# Designing an antibody Fv against an Enterobacteriaceae phage protein

Target, a phage protein from Enterobacteriaceae: MKTLIKNVVIARVGKIIDGREIALPILEHCVKTFKPEYYQPNIGEFIGDPMETVGIKNQGKIKRLTLKDDTLFADVEMYMSLADVKKLCQFPAIAYMEHENPKFAALMYVILAETPNSKDCIAIDDYEMTEIKE

Starting Fv, with heavy (HC) and light (LC) chains each numbered sequentially: VH: QVQLTESGPGLVAPSQSLSITCTVSGFSINLVGMHWVRQPPGKGLEWLVVISTDGDSDYNSALKSRLSISKDNSKSQVFLKMNSLQTDDTAMYYCARGNTLKYWGQGTTLTVSS VL: DIELTQSPATLSVTPGDSVSLSCRASQSVSEDLHWYQQKSHESPRLLIKYADVRLSGIPSRFSGSGSGTDFTLSINSVETEDFGMYFCQQVRSFPLTFGGGTKLEIK

The predicted pose of the binder on its target:
């Protein structure tokens, strides 16, 4: 069973809760470098302590990225039934890599975090969902 | 901070129409469903309507002929209209957000009285 | 429309007692049932979603169980702040519906 969730907010331009700042060019580069026909980044909860680990569970994949204004949206396919996705409570948050010379960024994965990355985050279970058979 | 605030006329005569507004902040109303729920004094909760992210709506079947919902994404507002008011439409009217109604406004009281 | 019947209508208890509140659906709602608490002059507060998932910030003395047509909200060792109204809601099919409520009162 798989569940499709469209237009999930994974990042906004501006400061995030931990004091770091996401600039618009970072999000533009994430879209430019996103090649879903070759690789679809994962989405999932942290494995272990979020401050000590970089691993996430393989709970789904990112199908599409759309940048509109200052907001990065993702279409997400969860490897879970609709019933199981409804029971989640976590907040999507971007994890990206960046490099300065030359300047670029790429989406690594999306974290389902226990606390929101910004004050206006929407929990994954509040989005409208469609169950996909097969 | 997610915040929902209802506003409405307070007192309305029978047979007239209700128009109430939910003003939100801290999220975009084109990303989640928005609901109206009412509660007559001393009684239980009655779900009225939801407007989905794509603008589709589903209504309480008993009230469907008298209800309409709309929203203005640019103003962060959701609107409820109800026609042909009767005294038993007297209630607290709440807006609420999401699939699970985790976030509610404080409500606005409507009294239908001559 | 799916009708939800809550029982009892009123529960009178002493703080420290453990209680169970019942919600019965007129047809199966699977696990698509929520529990809300409402105190005097306040908006409803979501306690339990999808039959058994407790929301963040809700005390562990609250728990939910059931599926299909029969659901239970349990409060282990009731505290004075727990008194108020409790509503169930089904979200399986439109129109969404609430139960009539159970009043939890002291003594």
């Amino acid at each position: 069973m798989k569940t499709l969730i469209k237009n999930v907010v994974i990042a906004r331009v501006g400061k995030i809760i931990d004091g770091r700042e996401i600039a618009l060019p970072i999000l533009e580069h994430c879209v430019k470098t996103f090649k879903p026909e070759y690789y679809q980044p994962n989405i999932g909860e942290f494995i272990g302590d979020p401050m000590e680990t970089v691993g996430i569970k393989n709970q789904g994949k990112i199908k599409r990225l759309t940048l509109k204004d200052d907001t990065l949206f993702a279409d997400v396919e969860m490897y879970m039934s609709l019933a199981d996705v409804k029971k989640l409570c976590q907040f999507p948050a971007i994890a990206y890599m960046e490099h300065e010379n030359p300047k670029f960024a790429a989406l690594m994965y999306v974290i389902l975090a226990e606390t929101p990355n910004s004050k206006d985050c929407i929990a994954i279970d509040d989005y409208e969902m469609t169950e996909i058979k097969e | 901070q997610v915040q929902l605030t209802e506003s409405g006329p307070g007192l309305v005569a029978p047979s007239q129409s209700l128009s109430i507004t939910c003003t939100v902040s801290g999220f975009s109303i084109n990303l989640v469903g928005m609901h109206w729920v009412r509660q007559p004094p001393g009684k239980g909760l009655e779900w009225l309507v939801v407007i989905s992210t794509d603008g589709d709506s589903d209504y309480n079947s008993a009230l469907k002929s008298r209800l309409s919902i709309s929203k203005d994404n640019s103003k962060s507002q959701v609107f409820l209209k109800m026609n042909s008011l009767q005294t038993d439409d007297t209630a607290m009217y709440y807006c609420a957000r999401g699939n699970t109604l985790k976030y509610w406004g404080q409500g606005t009281t409507l009294t239908v009285s001559s | 429309d799916i009708e939800l019947t809550q029982s009892p209508a009123t529960l009178s208890v002493t703080p420290g007692d453990s209680v169970s509140l019942s919600c019965r659906a007129s047809q199966s709602v699977s696990e698509d049932l929520h529990w809300y608490q409402q105190k005097s002059h306040e908006s409803p507060r979501l306690l339990i979603k999808y039959a058994d998932v407790r929301l963040s910030g809700i005390p562990s003395r609250f728990s939910g169980s059931g599926s299909g047509t029969d659901f239970t909200l349990s409060i282990n060792s009731v505290e004075t702040e727990d008194f108020g109204m409790y509503f169930c809601q089904q979200v399986r099919s439109f129109p969404l519906t609430f139960g009539g409520g159970t009043k939890l009162e002291i003594k």

All structures here are computed rather than measured, so every effect on binding is a prediction.

## The CDR-H2 side and the CDR-L2 edge

The first variant is HC T53K. The threonine, in CDR-H2, rests against target E128 and hydrogen-bonds to it through both backbone and side chain. Relative to the running best, here the starting design, the change seems to strongly disfavor complex formation in the model. No reliable bound arrangement emerges. Lysine complements glutamate in charge, but is probably too long to replace a snug hydroxyl contact.

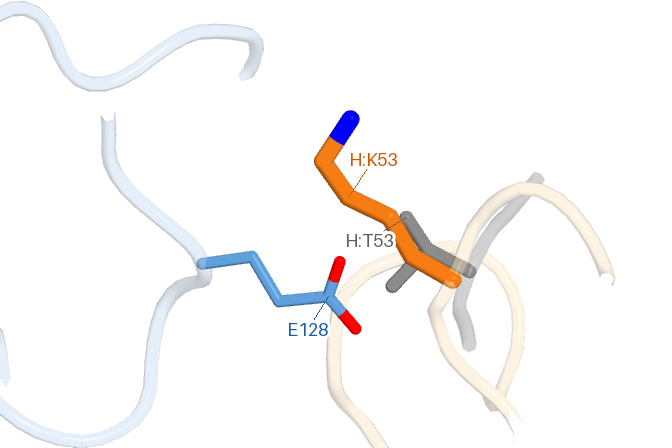
HC T53K beside target E128, with the old side chain gray, the new one orange and the target blue. Dashes in these pictures mark polar contacts in a single prediction; the text follows the consensus of the predictions, so the two can differ.

Next, HC V32A, HC S52G and LC Y50W come together. HC V32 sits against target I122 and D126, HC S52 grazes target E128, and LC Y50 lies along target K86 and K87. In terms of predicted binding, this is a large step backward from the running best. The complex is too uncertain to interpret. Lost HC packing, a looser loop or tryptophan's bulk could each contribute.

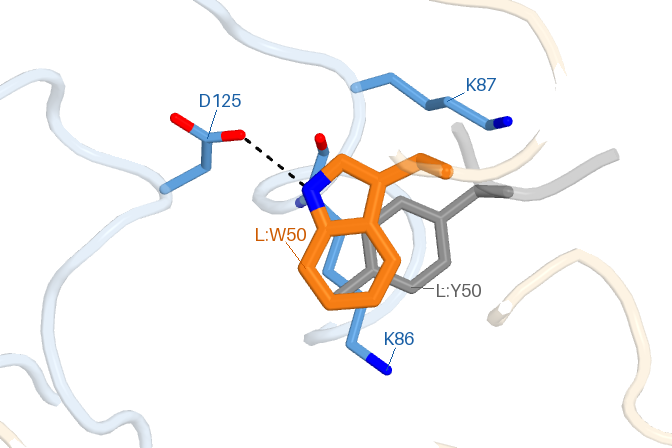
LC Y50W with target K86, K87 and D125.

HC S57A removes a hydroxyl from a CDR-H2 residue that has no consistent contact with the target. Its predicted effect on binding: probable improvement. The alanine makes no lasting contact either, so the contacts don't explain the gain. This variant becomes the running best.

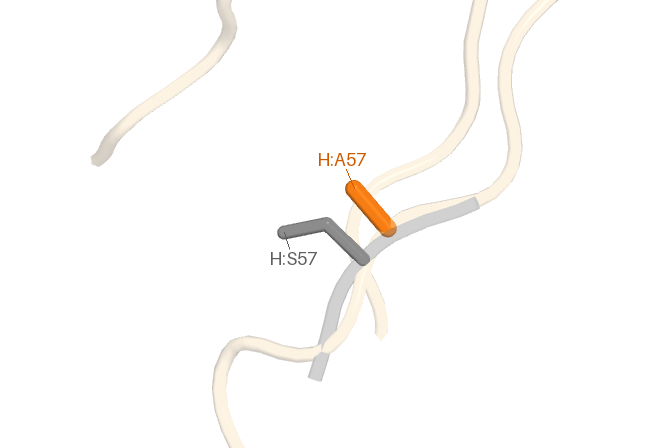
HC S57A, with no target residue near enough to draw.

LC K49E reverses a framework charge next to CDR-L2. The lysine hydrogen-bonds to the backbone of target K86 and L88, leans on target K87 and forms a salt bridge with target D125. The variant's modeled engagement with the target likely fades sharply, and it finds no dependable placement. Glutamate cannot donate those hydrogen bonds and would presumably repel target D125, so the lysine stays.

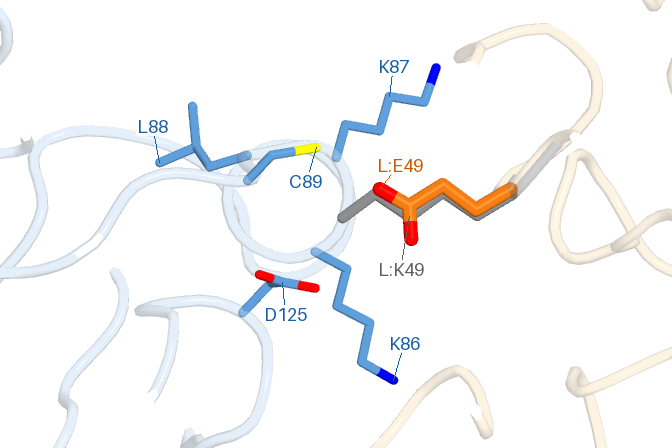
LC K49E laid onto the earlier design's pose, with target K86, K87, L88, C89 and D125.

## CDR-H3 and target D126

HC G98K puts a long side chain on a CDR-H3 glycine that only brushes target D126. Set against the running best, its binding is predicted to be far inferior. The model cannot settle on a complex. Despite the acidic neighbor, there may be no room for lysine, or the loop may need glycine's backbone freedom.

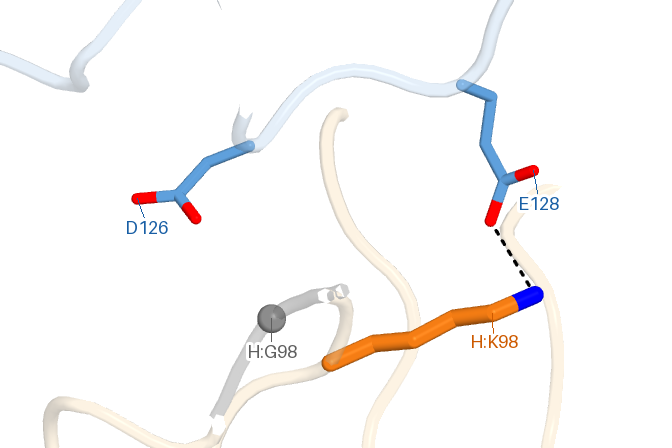
HC G98K with target D126 and E128.

Another variant combines HC R97G, HC Y103G and LC Y50F. HC R97 forms a salt bridge with target D126, which HC Y103 touches lightly, while LC Y50 rests on target K86 and K87. Relative to the running best, the set is predicted to heavily disfavor complex formation. No trustworthy contacts can be read. Losing the salt bridge and loosening CDR-H3 are plausible causes, but the phenylalanine's own effect is unknown.

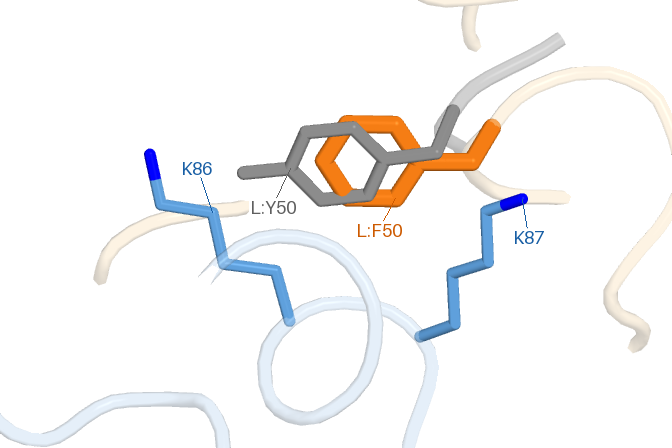
LC Y50F with target K86 and K87.

HC R97E changes only the arginine, the salt-bridge partner of target D126. For computed binding, it is a step backward from the running best. The new glutamate sits close to target D126, so attraction has probably turned into repulsion. HC R97 is retained.

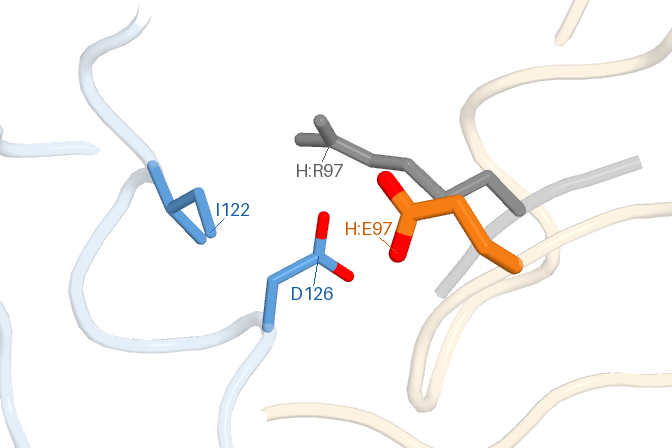
HC R97E with target I122 and D126.

## Around target K87 and E128

LC E31V replaces the CDR-L1 glutamate that forms a salt bridge with target K87. The forecast for binding: probable impairment, and a large one. The Fv has no convincing position on the target. Valine is short and uncharged, so the missing charge pair is the likely reason.

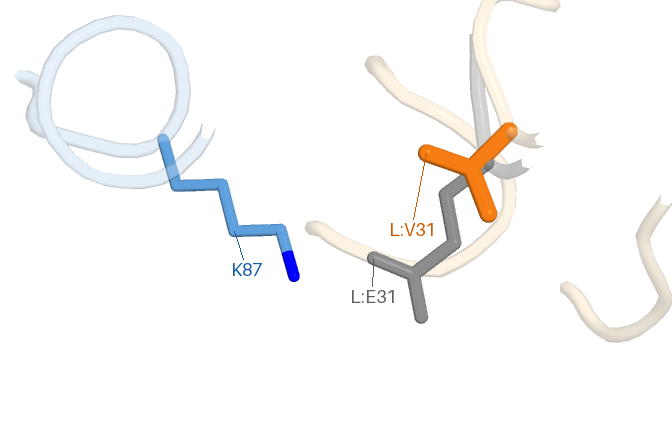
LC E31V with target K87.

LC Y50K swaps out the CDR-L2 ring that lies against target K86 and K87. This variant's engagement with the target is expected to fade markedly, and its bound geometry is unresolved. An aromatic ring can cushion the hydrocarbon stems of lysines, whereas another lysine probably gives up that packing and adds repulsion.

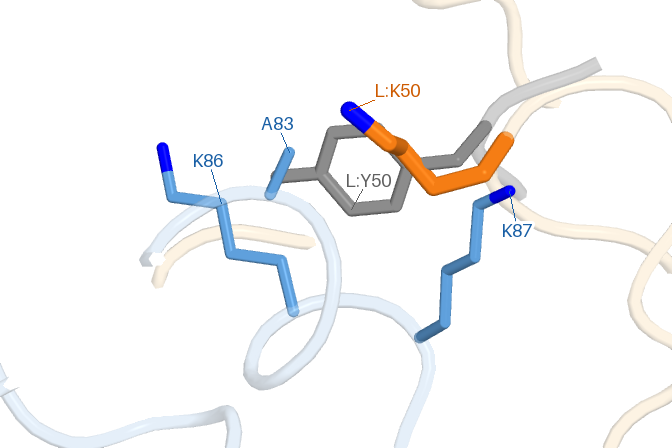
LC Y50K with target A83, K86 and K87.

HC T53H returns to the threonine that hydrogen-bonds to target E128. Compared with the running best, its modeled binding is inferior. Histidine still touches target E128, but the hydrogen bonds are gone. Together with HC T53K, this suggests that threonine's size and bonding geometry matter more than simply being polar or positive.

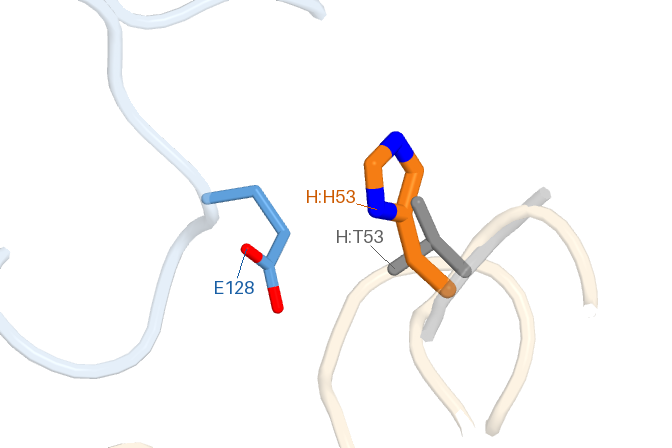
HC T53H with target E128.

HC G33V, HC T100A and LC V53T arrive as a set. HC G33, in CDR-H1, has no regular target contact; HC T100, in CDR-H3, skims target D125 and D126; and LC V53, in CDR-L2, sits against target K87. Relative to the running best, the set seems to favor complex formation in the model.

HC V33 now packs against target E128, HC A100 has no persistent contact, and LC T53 keeps the contact with target K87. Unchanged residues also gain partners: HC Q1 makes a backbone hydrogen bond to target D120, HC K102 adds a salt bridge to target D126, and LC D52 forms one with target K87. The Fv may be seating more closely, though no single change can take the credit. All three join HC S57A in the running best.

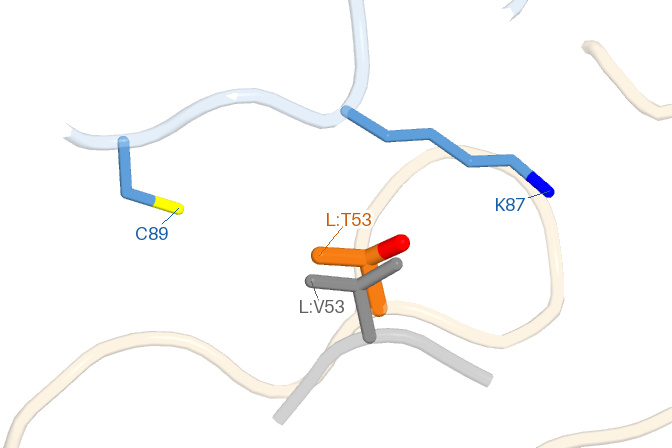
LC V53T with target K87 and C89.

## CDR-H1 and the wider interface

HC L31T, LC E31Q and LC D52P are tried together. HC L31, in CDR-H1, nestles against target F73 and I122, while both LC residues form salt bridges with target K87. In terms of predicted binding, this is a major step backward from the running best. The structure is too doubtful to assign contacts. Reduced hydrophobic packing, lost negative charges and proline's backbone constraint are all possible causes.

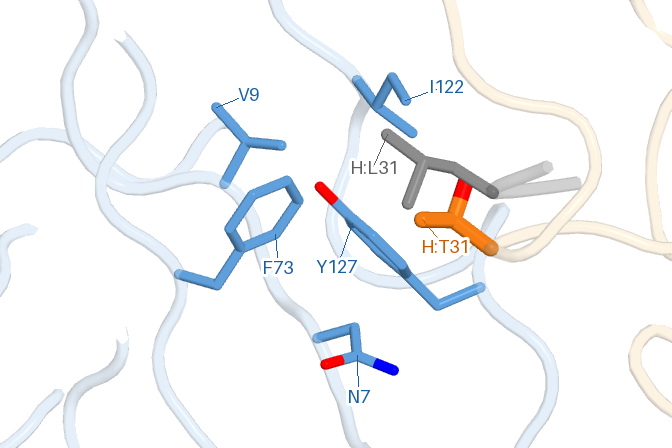
HC L31T with target N7, V9, F73, I122 and Y127.

HC D58N neutralizes a CDR-H2 aspartate with no stable target contact. Its expected effect on binding: probable wash. Asparagine likewise finds no steady partner, which suggests this charge matters little to the interface. The running best keeps the aspartate.

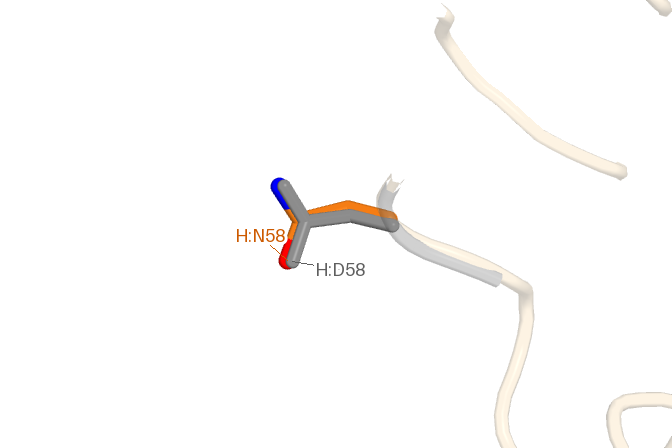
HC D58N, with no target residue close enough to show.

HC G26H, HC V32N and LC K49H form the next variant. HC G26 just reaches target D120, and HC V32 rests on target I122 and D126. LC K49 bonds to the backbone of target K86 and L88, lies against target K87 and pairs with target D125. Predicted engagement with the target likely falls away steeply, leaving no credible docking. A shorter, mostly neutral histidine probably cannot do the lysine's work, although the HC changes could also be responsible.

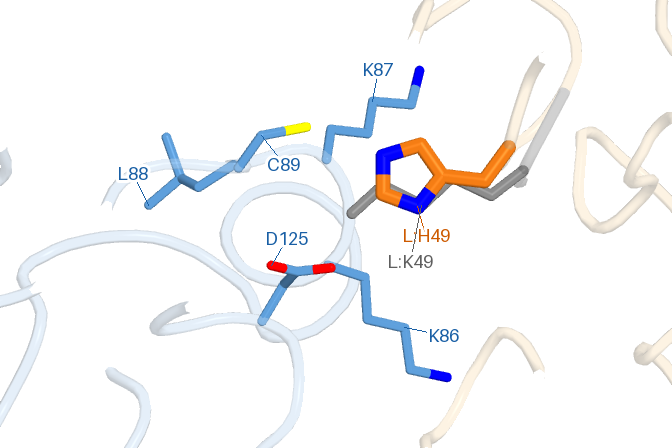
LC K49H with target K86, K87, L88, C89 and D125.

## The interface as a whole

The overall best carries HC G33V, HC S57A, HC T100A and LC V53T. It is predicted to bind far better than the start, with moderate confidence in the modeled interface.

Its sequence: VH: QVQLTESGPGLVAPSQSLSITCTVSGFSINLVVMHWVRQPPGKGLEWLVVISTDGDADYNSALKSRLSISKDNSKSQVFLKMNSLQTDDTAMYYCARGNALKYWGQGTTLTVSS VL: DIELTQSPATLSVTPGDSVSLSCRASQSVSEDLHWYQQKSHESPRLLIKYADTRLSGIPSRFSGSGSGTDFTLSINSVETEDFGMYFCQQVRSFPLTFGGGTKLEIK

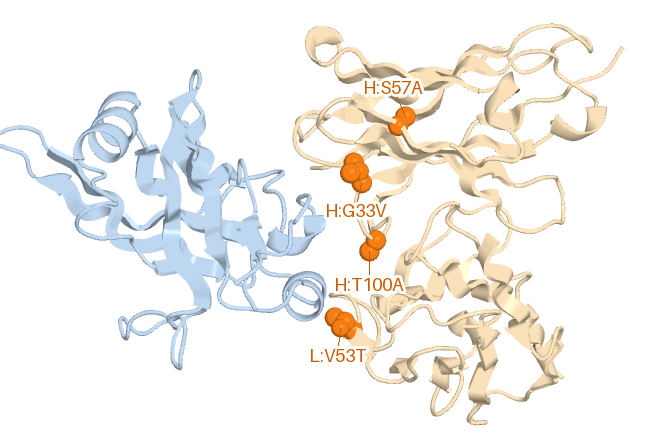
The whole final complex, with the target pale blue, the binder pale orange and side chains that differ from the start as orange spheres.

Along target D125 to E128, the predictions favor well-placed positive charges and hydrogen-bonding groups. HC R97 pairs with target D126, LC K49 with target D125, and HC K102 with both, while HC N99 bonds to the target backbone and the small HC T53 holds target E128. Around target K86 and K87, they favor acids at LC 31 and 52 and tyrosine at LC 50. Aliphatic side chains at HC 31 to 33 supply packing, including against target F73 and I122. The evidence is firmest for HC T53, HC R97, LC E31, LC K49 and LC Y50, each of which is changed alone.

The predictions argue against reversing or removing paired charges, placing lysine opposite the target's lysines, and putting long side chains at HC 53 or 98, even when their charge looks complementary.